The binder covers a mixed surface on a DUF4440 domain-containing protein from Planococcaceae: a largely hydrophobic patch formed mainly by helices, a turn rich in glycine and serine, and a loop ending in acidic residues. The binder is a nanobody, which reaches this surface chiefly through its CDR2 and CDR3 loops. All complexes here are modelled, and all binding outcomes are predictions drawn from them, not measurements.

Target sequence: MESLHEQFLALENSHLAPAARESNFRMAEILDDEFWEFGSSGGICRRSDFDSGYALQEDDFRISRFEAKELGPEAVLTMYTLENRTTGAWSHRSSVWKKRSDGWKLFFHQGTKTDGFKKWE

Starting nanobody: EVQLVESGGGLVKPGGSLRLSCAASGFTFSVSTMAWFRQAPGKEREFVSAITRGGRTYYADSVKGRFTISRDNAKNSLYLQMNSLRAEDTAVYYCARHEGLWLPLRDTGDYYWGQGTLVTVSS

Predicted structure:
């Protein structure tokens, strides 16, 4: 059995490392019907925004400083730093995952731009 | 600083052609997914076209076969060739750089926006 940390790190990586041309299938498996995101550049994205189509995301992302915390038996908060190695952009991210009858779904995501990984001391 | 500056808008008669340009700076253009959106008076901004760093292209159904998106990585420039223009193509056209984890073909995605260039199609 995977630890909470291992399980949710894998889930976060599953939507950050899209498969080749078939990412449409993986997105439908990951996003909750009530999904909501505040993007790191101020965009707001909801599950219904993908009903008219979407393009493949090809960027190479790397997670660091990953933490997962149970909020309840059917809710997990994740927090991490994200490097976009394709563009050089950095952000801090948080997600709420909710357990549904067909698995864990990404319910909420938020990104905040940062100038890079910074040690606070 | 990211900057996107559109140009090439203007007045054109129905059936005509126009080529929009977008000069990009402040980021590595060659690895970015870029897009064009448009907003007609009184309407929501809508997706027109996108091009990935690998050259894969996407088009709204309303413009397929008439519009062609392209990029020139050496010049940090994005283009939209618009042919067979119609009155309903009248809009402010925006160059956009995609920044999000998800790439919906909607203006609600995580994009950095240019200031826009006006295209008017009228007789």
């Amino acid at each position: 059995m995977e630890s909470l940390h291992e399980q949710f790190l894998a889930l976060e990586n599953s939507h950050l490392a899209p498969a080749a041309r078939e990412s449409n299938f993986r997105m439908a498996e990951i996003l909750d019907d009530e999904f909501w995101e505040f993007g790191s550049s101020g965009g707001i994205c909801r599950r219904s925004d993908f009903d008219s189509g979407y393009a493949l995301q090809e960027d190479d992302f790397r997670i660091s400083r990953f933490e997962a915390k149970e909020l309840g038996p059917e809710a997990v908060l994740t927090m991490y730093t994200l490097e976009n190695r394709t563009t050089g952009a950095w952000s801090h991210r948080s997600s709420v995952w909710k357990k549904r009858s067909d698995g864990w779904k990404l319910f909420f995501h938020q990104g905040t731009k940062t100038d890079g990984f910074k040690k606070w001391e | 600083e990211v900057q996107l500056v559109e140009s090439g808008g203007g007045l054109v008669k129905p059936g005509g052609s126009l080529r929009l340009s977008c000069a990009a700076s402040g980021f590595t253009f060659s690895v970015s997914t870029m897009a064009w959106f448009r907003q007609a008076p009184g309407k929501e901004r809508e997706f027109v076209s996108a091009i990935t760093r690998g050259g894969r292209t996407y088009y709204a159904d309303s413009v397929k076969g008439r519009f062609t998106i392209s990029r020139d990585n050496a010049k940090n420039s994005l283009y939209l060739q618009m042919n067979s223009l119609r009155a309903e193509d009248t809009a402010v056209y925006y160059c956009a750089r995609h920044e999000g984890l998800w790439l919906p073909l909607r203006d609600t995605g995580d994009y950095y926006w240019g200031q826009g260039t006006l295209v008017t199609v009228s007789s």

At the start, binder L101 and W102 lie against hydrophobic target side chains, while binder L103 and L105 pair with the backbone of the target loop that runs from G53 to D59. Binder R53 and R106 form salt bridges with target E58 and D49, respectively.

## Variant 1: D110N

Q: Can the D110N variant out-bind the starting design in the prediction?

A: No, it falls short. Binder D110, in CDR3, hydrogen-bonds to the backbone of the target turn at S40, S41, G42 and G43. With asparagine, the nanobody cannot be placed reliably. A carboxylate suits a cluster of backbone NH groups, and an amide may fit it awkwardly, but that is an inference. D110 stays.

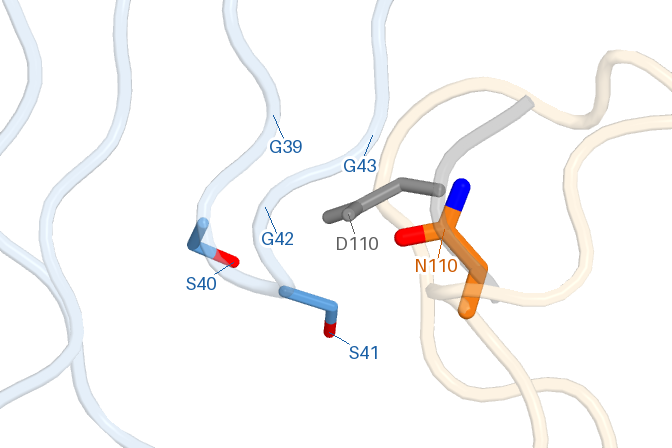
Binder D110N beside target G39 to G43, with the old side chain in gray, the new one in orange and target residues in blue. Dashes in these pictures mark polar contacts in a single prediction; a bond that most other predictions lack is treated as absent in the text.

## Variant 2: T108D

Q: True or false: the T108D variant is predicted to outperform the starting design in binding the target.

A: False, it is predicted to underperform. Binder T108, in CDR3, pairs with the backbone of target I44, and both touches and hydrogen-bonds to target D49. The aspartate variant yields no dependable complex. Placing one carboxylate near another plausibly trades a hydrogen bond for repulsion. The starting design stands.

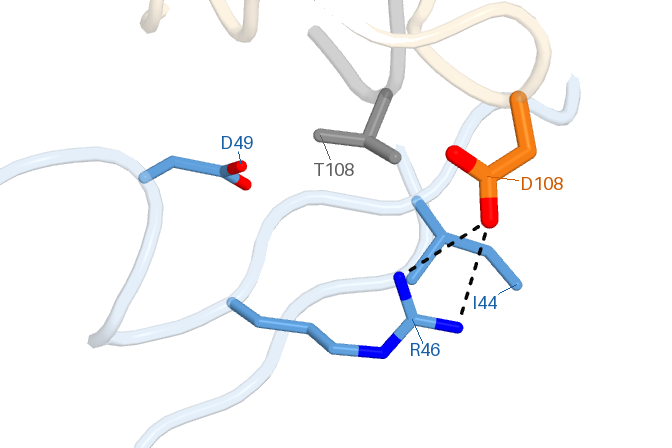
Binder T108D with target I44, R46 and D49.

## Variant 3: H98F+L103V

Q: Would H98F+L103V help or hurt the predicted interaction with the target?

A: Help. In CDR3, binder V103 keeps leucine's backbone hydrogen bond and packing with target A55, and also rests against target Q57. Binder residue 98 only grazes Q57, whether histidine or phenylalanine. Binder E99 and L105 lose packing with target S41 and A55, respectively.

A β-branched valine favors an extended backbone, which may suit pairing with this loop, but the replacements arrive together and neither can claim the gain. Both are carried forward.

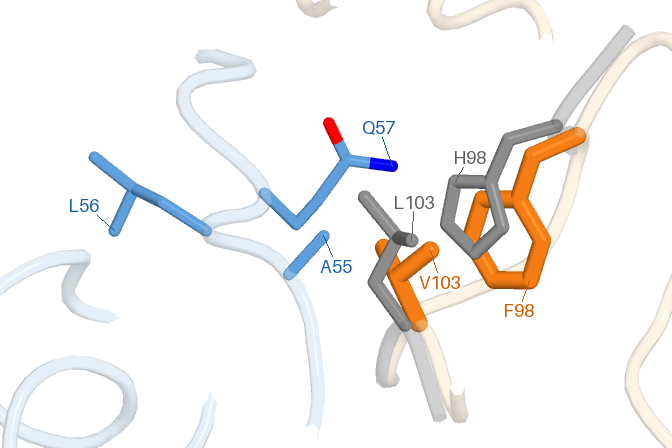
Binder H98F+L103V with target A55, L56 and Q57.

## Variant 4: G54R

Q: Is G54R a neutral change as far as predicted binding goes?

A: No, it's beneficial. Binder G54, in CDR2, hydrogen-bonds through its backbone to target E58. Arginine preserves that bond and adds a side chain that lies against E58. The extra packing probably helps, and positive charge suits this acidic stretch, although no salt bridge appears between the two in this model. G54R joins the best design so far.

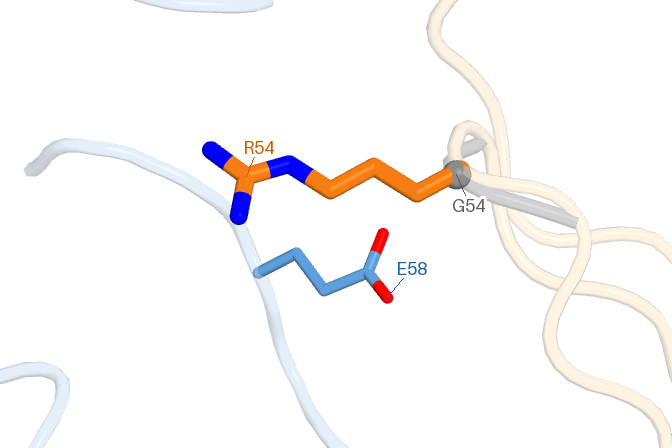
Binder G54R with target E58.

## Variant 5: R54H

Q: Can the R54H variant be expected to out-bind the best design so far?

A: No, it falls far short. Binder H54 still touches target E58, but loses the backbone hydrogen bond that both glycine and arginine make. New packing of binder R53 on target E58 and binder E99 on target S41 does not compensate. The three residues tried here suggest that the backbone bond matters more than simple contact. R54 stays.

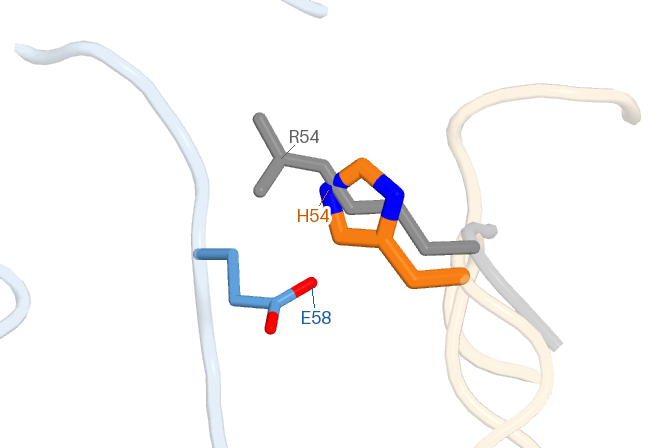
Binder R54H with target E58.

## Variant 6: L105F+T108Y

Q: True or false: the L105F+T108Y variant would outperform the best design so far in modelled binding.

A: False, it would underperform by a wide margin. Binder L105 pairs with the backbone of target G53 and lies along target G53 to A55, while binder T108 holds target I44 and D49. With aromatic rings at both positions, no trustworthy arrangement emerges. Their bulk may disturb these close backbone approaches, though the blame cannot be divided. Neither is kept.

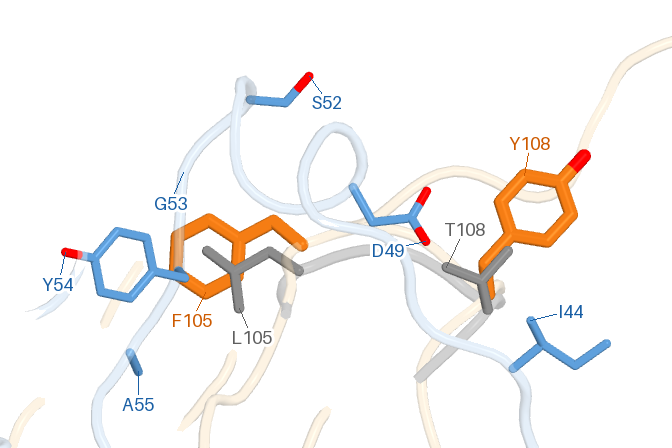
Binder L105F+T108Y with target I44, D49 and S52 to A55.

## Variant 7: L105Y

Q: Would L105Y help or hurt the computed interaction with the target?

A: Hurt, and badly. Binder Y105 makes the same contacts as leucine with target G53, Y54 and A55, so the local picture does not explain the drop. Farther away, binder R53 loses a salt bridge to target D59, and binder R56 and L101 part from target L56 and R93, respectively, while binder F98 gains packing on target Q57. The larger ring may fit only by nudging the rest of the nanobody. Leucine remains.

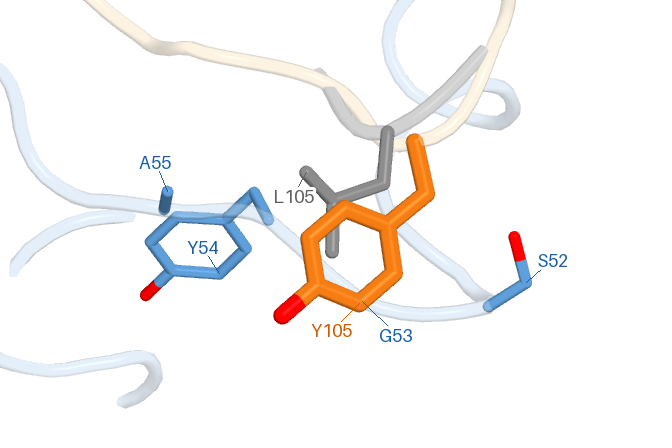
Binder L105Y with target S52, G53, Y54 and A55.

## Variant 8: D110S

Q: Is D110S a neutral change for predicted binding?

A: Yes, about neutral. Binder S110 gives up aspartate's hydrogen bonds to the target turn and merely brushes target G43. The hydrogen bond from binder T108 to target D49 disappears too.

The contacts do not explain the tie. Perhaps aspartate's bonds only just repay the cost of taking its charge out of water. Asparagine fares worse in an earlier background, so lost charge alone is an unlikely explanation for that result. The best design so far keeps D110.

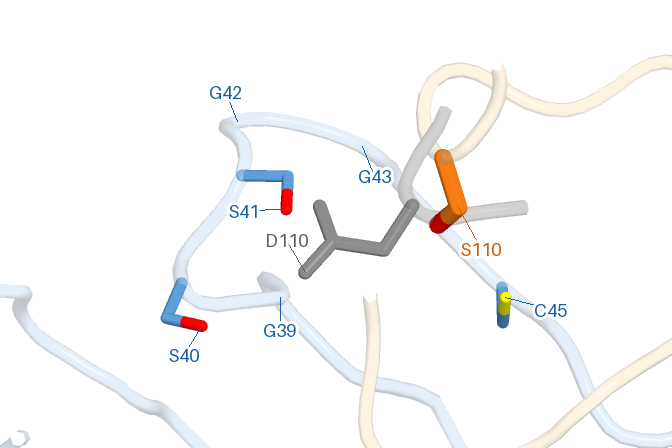
Binder D110S with target G39 to G43 and C45.

## Variant 9: Y58R+T108D

Q: Can the Y58R+T108D variant out-bind the best design so far in the model?

A: No, it falls short. Binder Y58, in CDR2, rests on target A55 and hydrogen-bonds to the backbone of target L56; arginine reaches toward target G53 and Y54 instead. Binder D108 keeps the backbone bond to target I44, but leaves target D49 for a salt bridge with target R46.

Binder W102 gains contacts with target E37 and C45. However, binder V103 loses its backbone bond to target A55, binder P104 leaves target C45 and F50, and binder R106 sits near the like charge of target R46. The new bonds appear not to repay this disruption. T108D is also unfavorable alone, but the share of Y58R is unknown. Both are dropped.

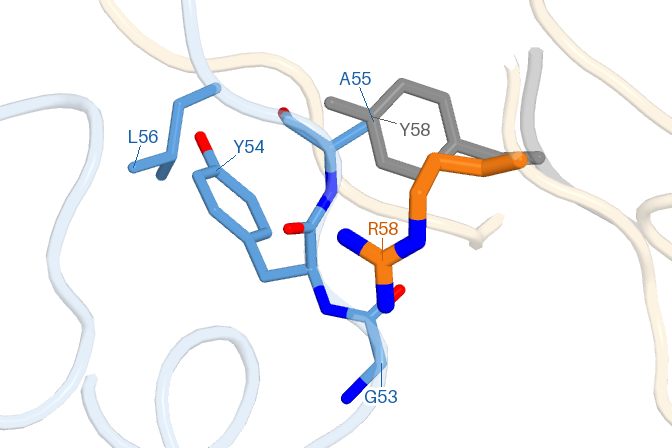
Binder Y58R with target G53, Y54, A55 and L56.

## Variant 10: R53N+Y112H

Q: True or false: the R53N+Y112H variant is expected to bind better than the best design so far.

A: False, it is expected to underperform. Binder R53 hydrogen-bonds to the backbone of target E58, forms a salt bridge with target D59 and touches target T86. The shorter, neutral asparagine hardly reaches them. In CDR3, binder H112 exchanges tyrosine's hydrogen bond to target K113 for one to target S41. Losing a cation beside the acidic loop is a plausible cost, though neither replacement is tested alone. Neither is carried forward.

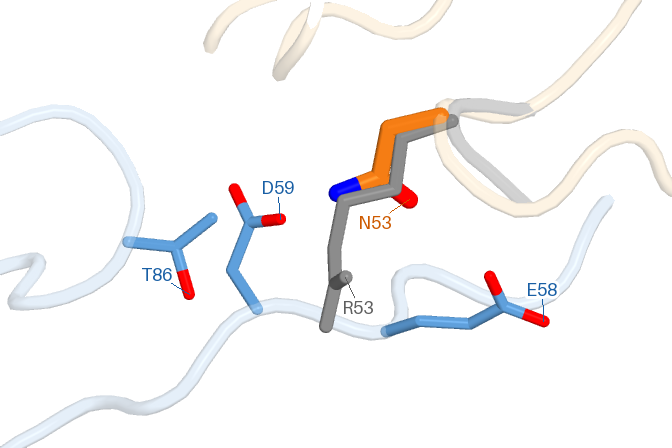
Binder R53N with target E58, D59 and T86.

## Variant 11: T52V+R106N

Q: Would T52V+R106N help or hurt the modelled interaction?

A: Hurt, severely. Binder T52, in CDR2, hydrogen-bonds to target E58, and binder R106, in CDR3, forms a salt bridge with target D49. Valine has threonine's shape without its hydroxyl, and asparagine lacks arginine's charge and reach. The variant finds no convincing placement, perhaps because two target carboxylates each lose a partner. Which loss matters more is unresolved, and T52 and R106 both stay.

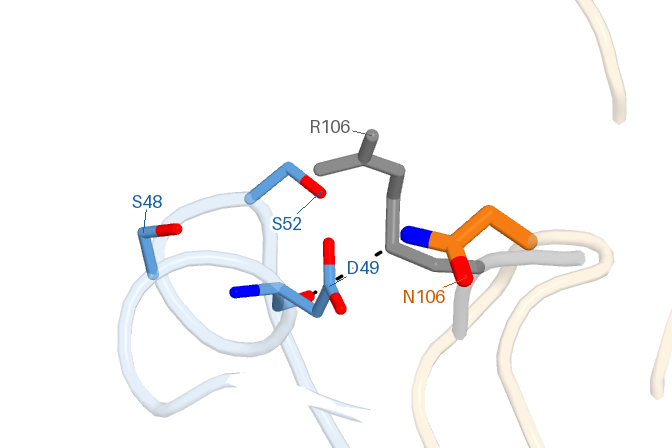
Binder R106N with target S48, D49 and S52.

## Variant 12: L105V+D110S

Q: Is L105V+D110S neutral as far as computed binding goes?

A: No, it's strongly detrimental. Beforehand, binder L105 lies along target G53 to A55 and binder D110 grips the target turn; afterward, the complex is too uncertain to read. Since D110S alone ties in this same background, suspicion falls on L105V or on the combination. Valine is hydrophobic, but may be too short, or branch too near the backbone, to stand in for leucine. The pair is set aside.

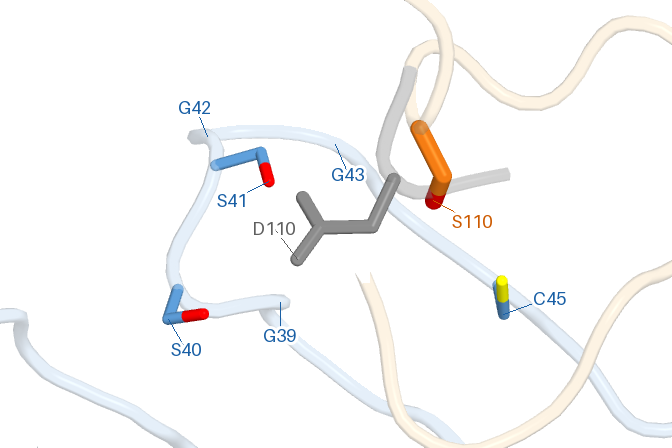
Binder D110S with target G39 to G43 and C45.

## Variant 13: L105D

Q: Can the L105D variant out-bind the best design so far, according to the prediction?

A: No, it falls far short. Binder D105 touches and hydrogen-bonds to target S52, abandoning the backbone bond to target G53 and the packing along G53 to A55. Elsewhere, binder V31 leaves target T86 and T87, binder V2 and F27 meet T87, and binder R53 loses its bond to the backbone of target E58. A small charged group seems a poor substitute for leucine's nonpolar cover of this loop. L105 is retained.

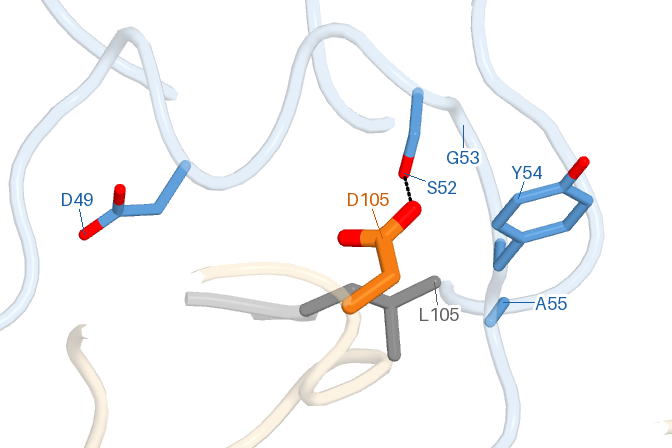
Binder L105D with target D49 and S52 to A55.

## Variant 14: L101G

Q: True or false: the L101G variant would outperform the best design so far in predicted binding.

A: True, and by a wide margin. Binder L101, in CDR3, sits against target L16, F61, R93 and H109. Glycine surrenders that packing and makes a backbone-to-backbone hydrogen bond with target Q57, and the nanobody shifts on the target. Binder T28 now pairs with the backbone of target T86, and binder V2 and F27 meet target T87. Binder V31 leaves both, and binder R53 loses its bond to the backbone of target E58.

Glycine's small size and flexibility may let CDR3 settle closer against the target loop. Several of the distant changes also accompany L105D, so they are unlikely to explain the gain alone. L101G is carried forward.

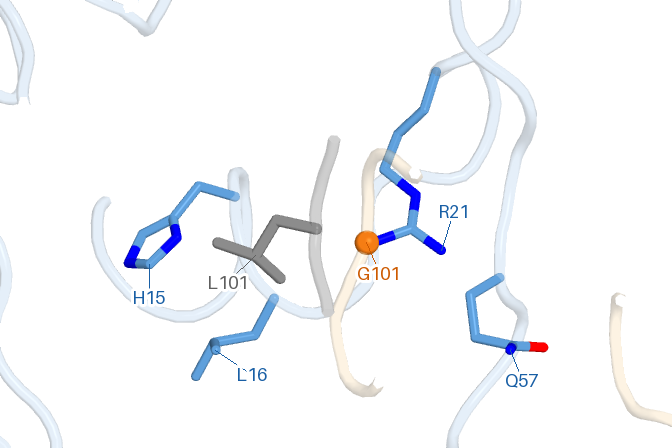
Binder L101G, with the old binder laid onto the new pose, near target H15, L16, R21 and Q57.

## Variant 15: L105Q

Q: Would L105Q help or hurt the predicted interaction with the target?

A: Hurt, greatly. In the shifted complex, binder L105 still lies against target G53 and Y54, though without its backbone bond. With glutamine, the model settles on no reliable complex. Glutamine is roughly leucine's size but polar, which suggests that nonpolar character matters here as well as shape. Leucine stays.

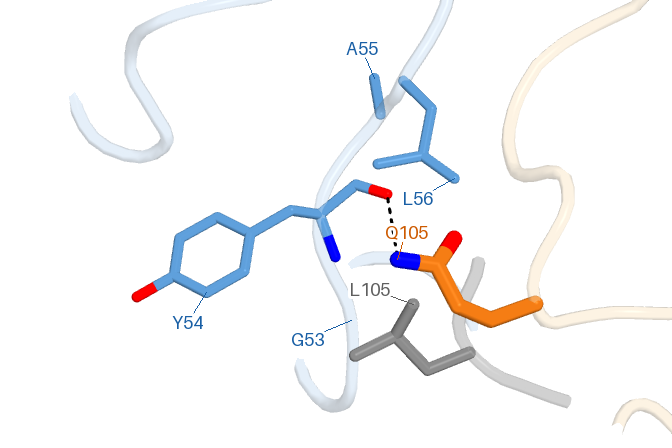
Binder L105Q with target G53, Y54, A55 and L56.

## The resulting design and its interface

The overall best design is G54R+H98F+L101G+L103V, from variant 14. It is predicted to bind far better than the start, and its interface is modelled with confidence.

Final nanobody: EVQLVESGGGLVKPGGSLRLSCAASGFTFSVSTMAWFRQAPGKEREFVSAITRRGRTYYADSVKGRFTISRDNAKNSLYLQMNSLRAEDTAVYYCARFEGGWVPLRDTGDYYWGQGTLVTVSS

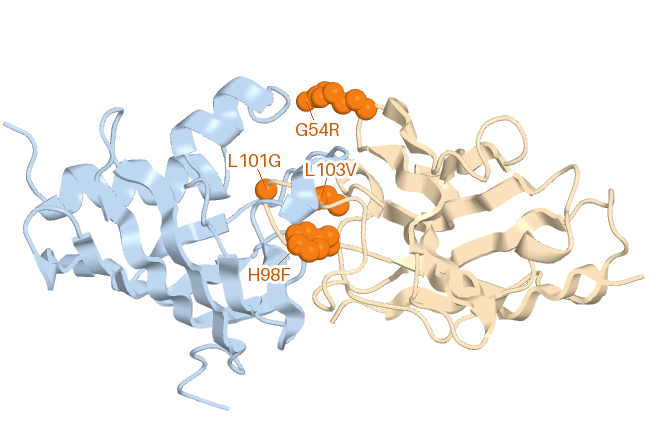
The whole final complex, with the target in pale blue, the binder in pale orange and side chains that differ from the start as orange spheres.

The predictions favor a CDR3 that follows the target loop backbone to backbone, with glycine at binder 101 against target Q57 and valine at binder 103 against target A55, although valine is tested only alongside F98. Between them, binder W102 spreads a large aromatic ring over target H15, P18, M27, I30, L31, F50 and Y54. It looks like the hydrophobic anchor, but no variant tests it. At binder 105 the preference is leucine: every variant with an aromatic, shorter, polar or charged residue there fares far worse.

Around this core, the predictions favor positive partners for the target's acids: binder R53 and R54 for target E58, binder R106 for target D49, and the untested binder R97 for target D59. Binder 110 tolerates serine despite aspartate's many bonds, while asparagine fares worse. The models argue against histidine at binder 54 and an acid in place of binder T108. Less directly, through paired replacements, they also argue against a bulky ring at binder 108 and against stripping charge or hydroxyl groups from the binder residues that face the target's carboxylates.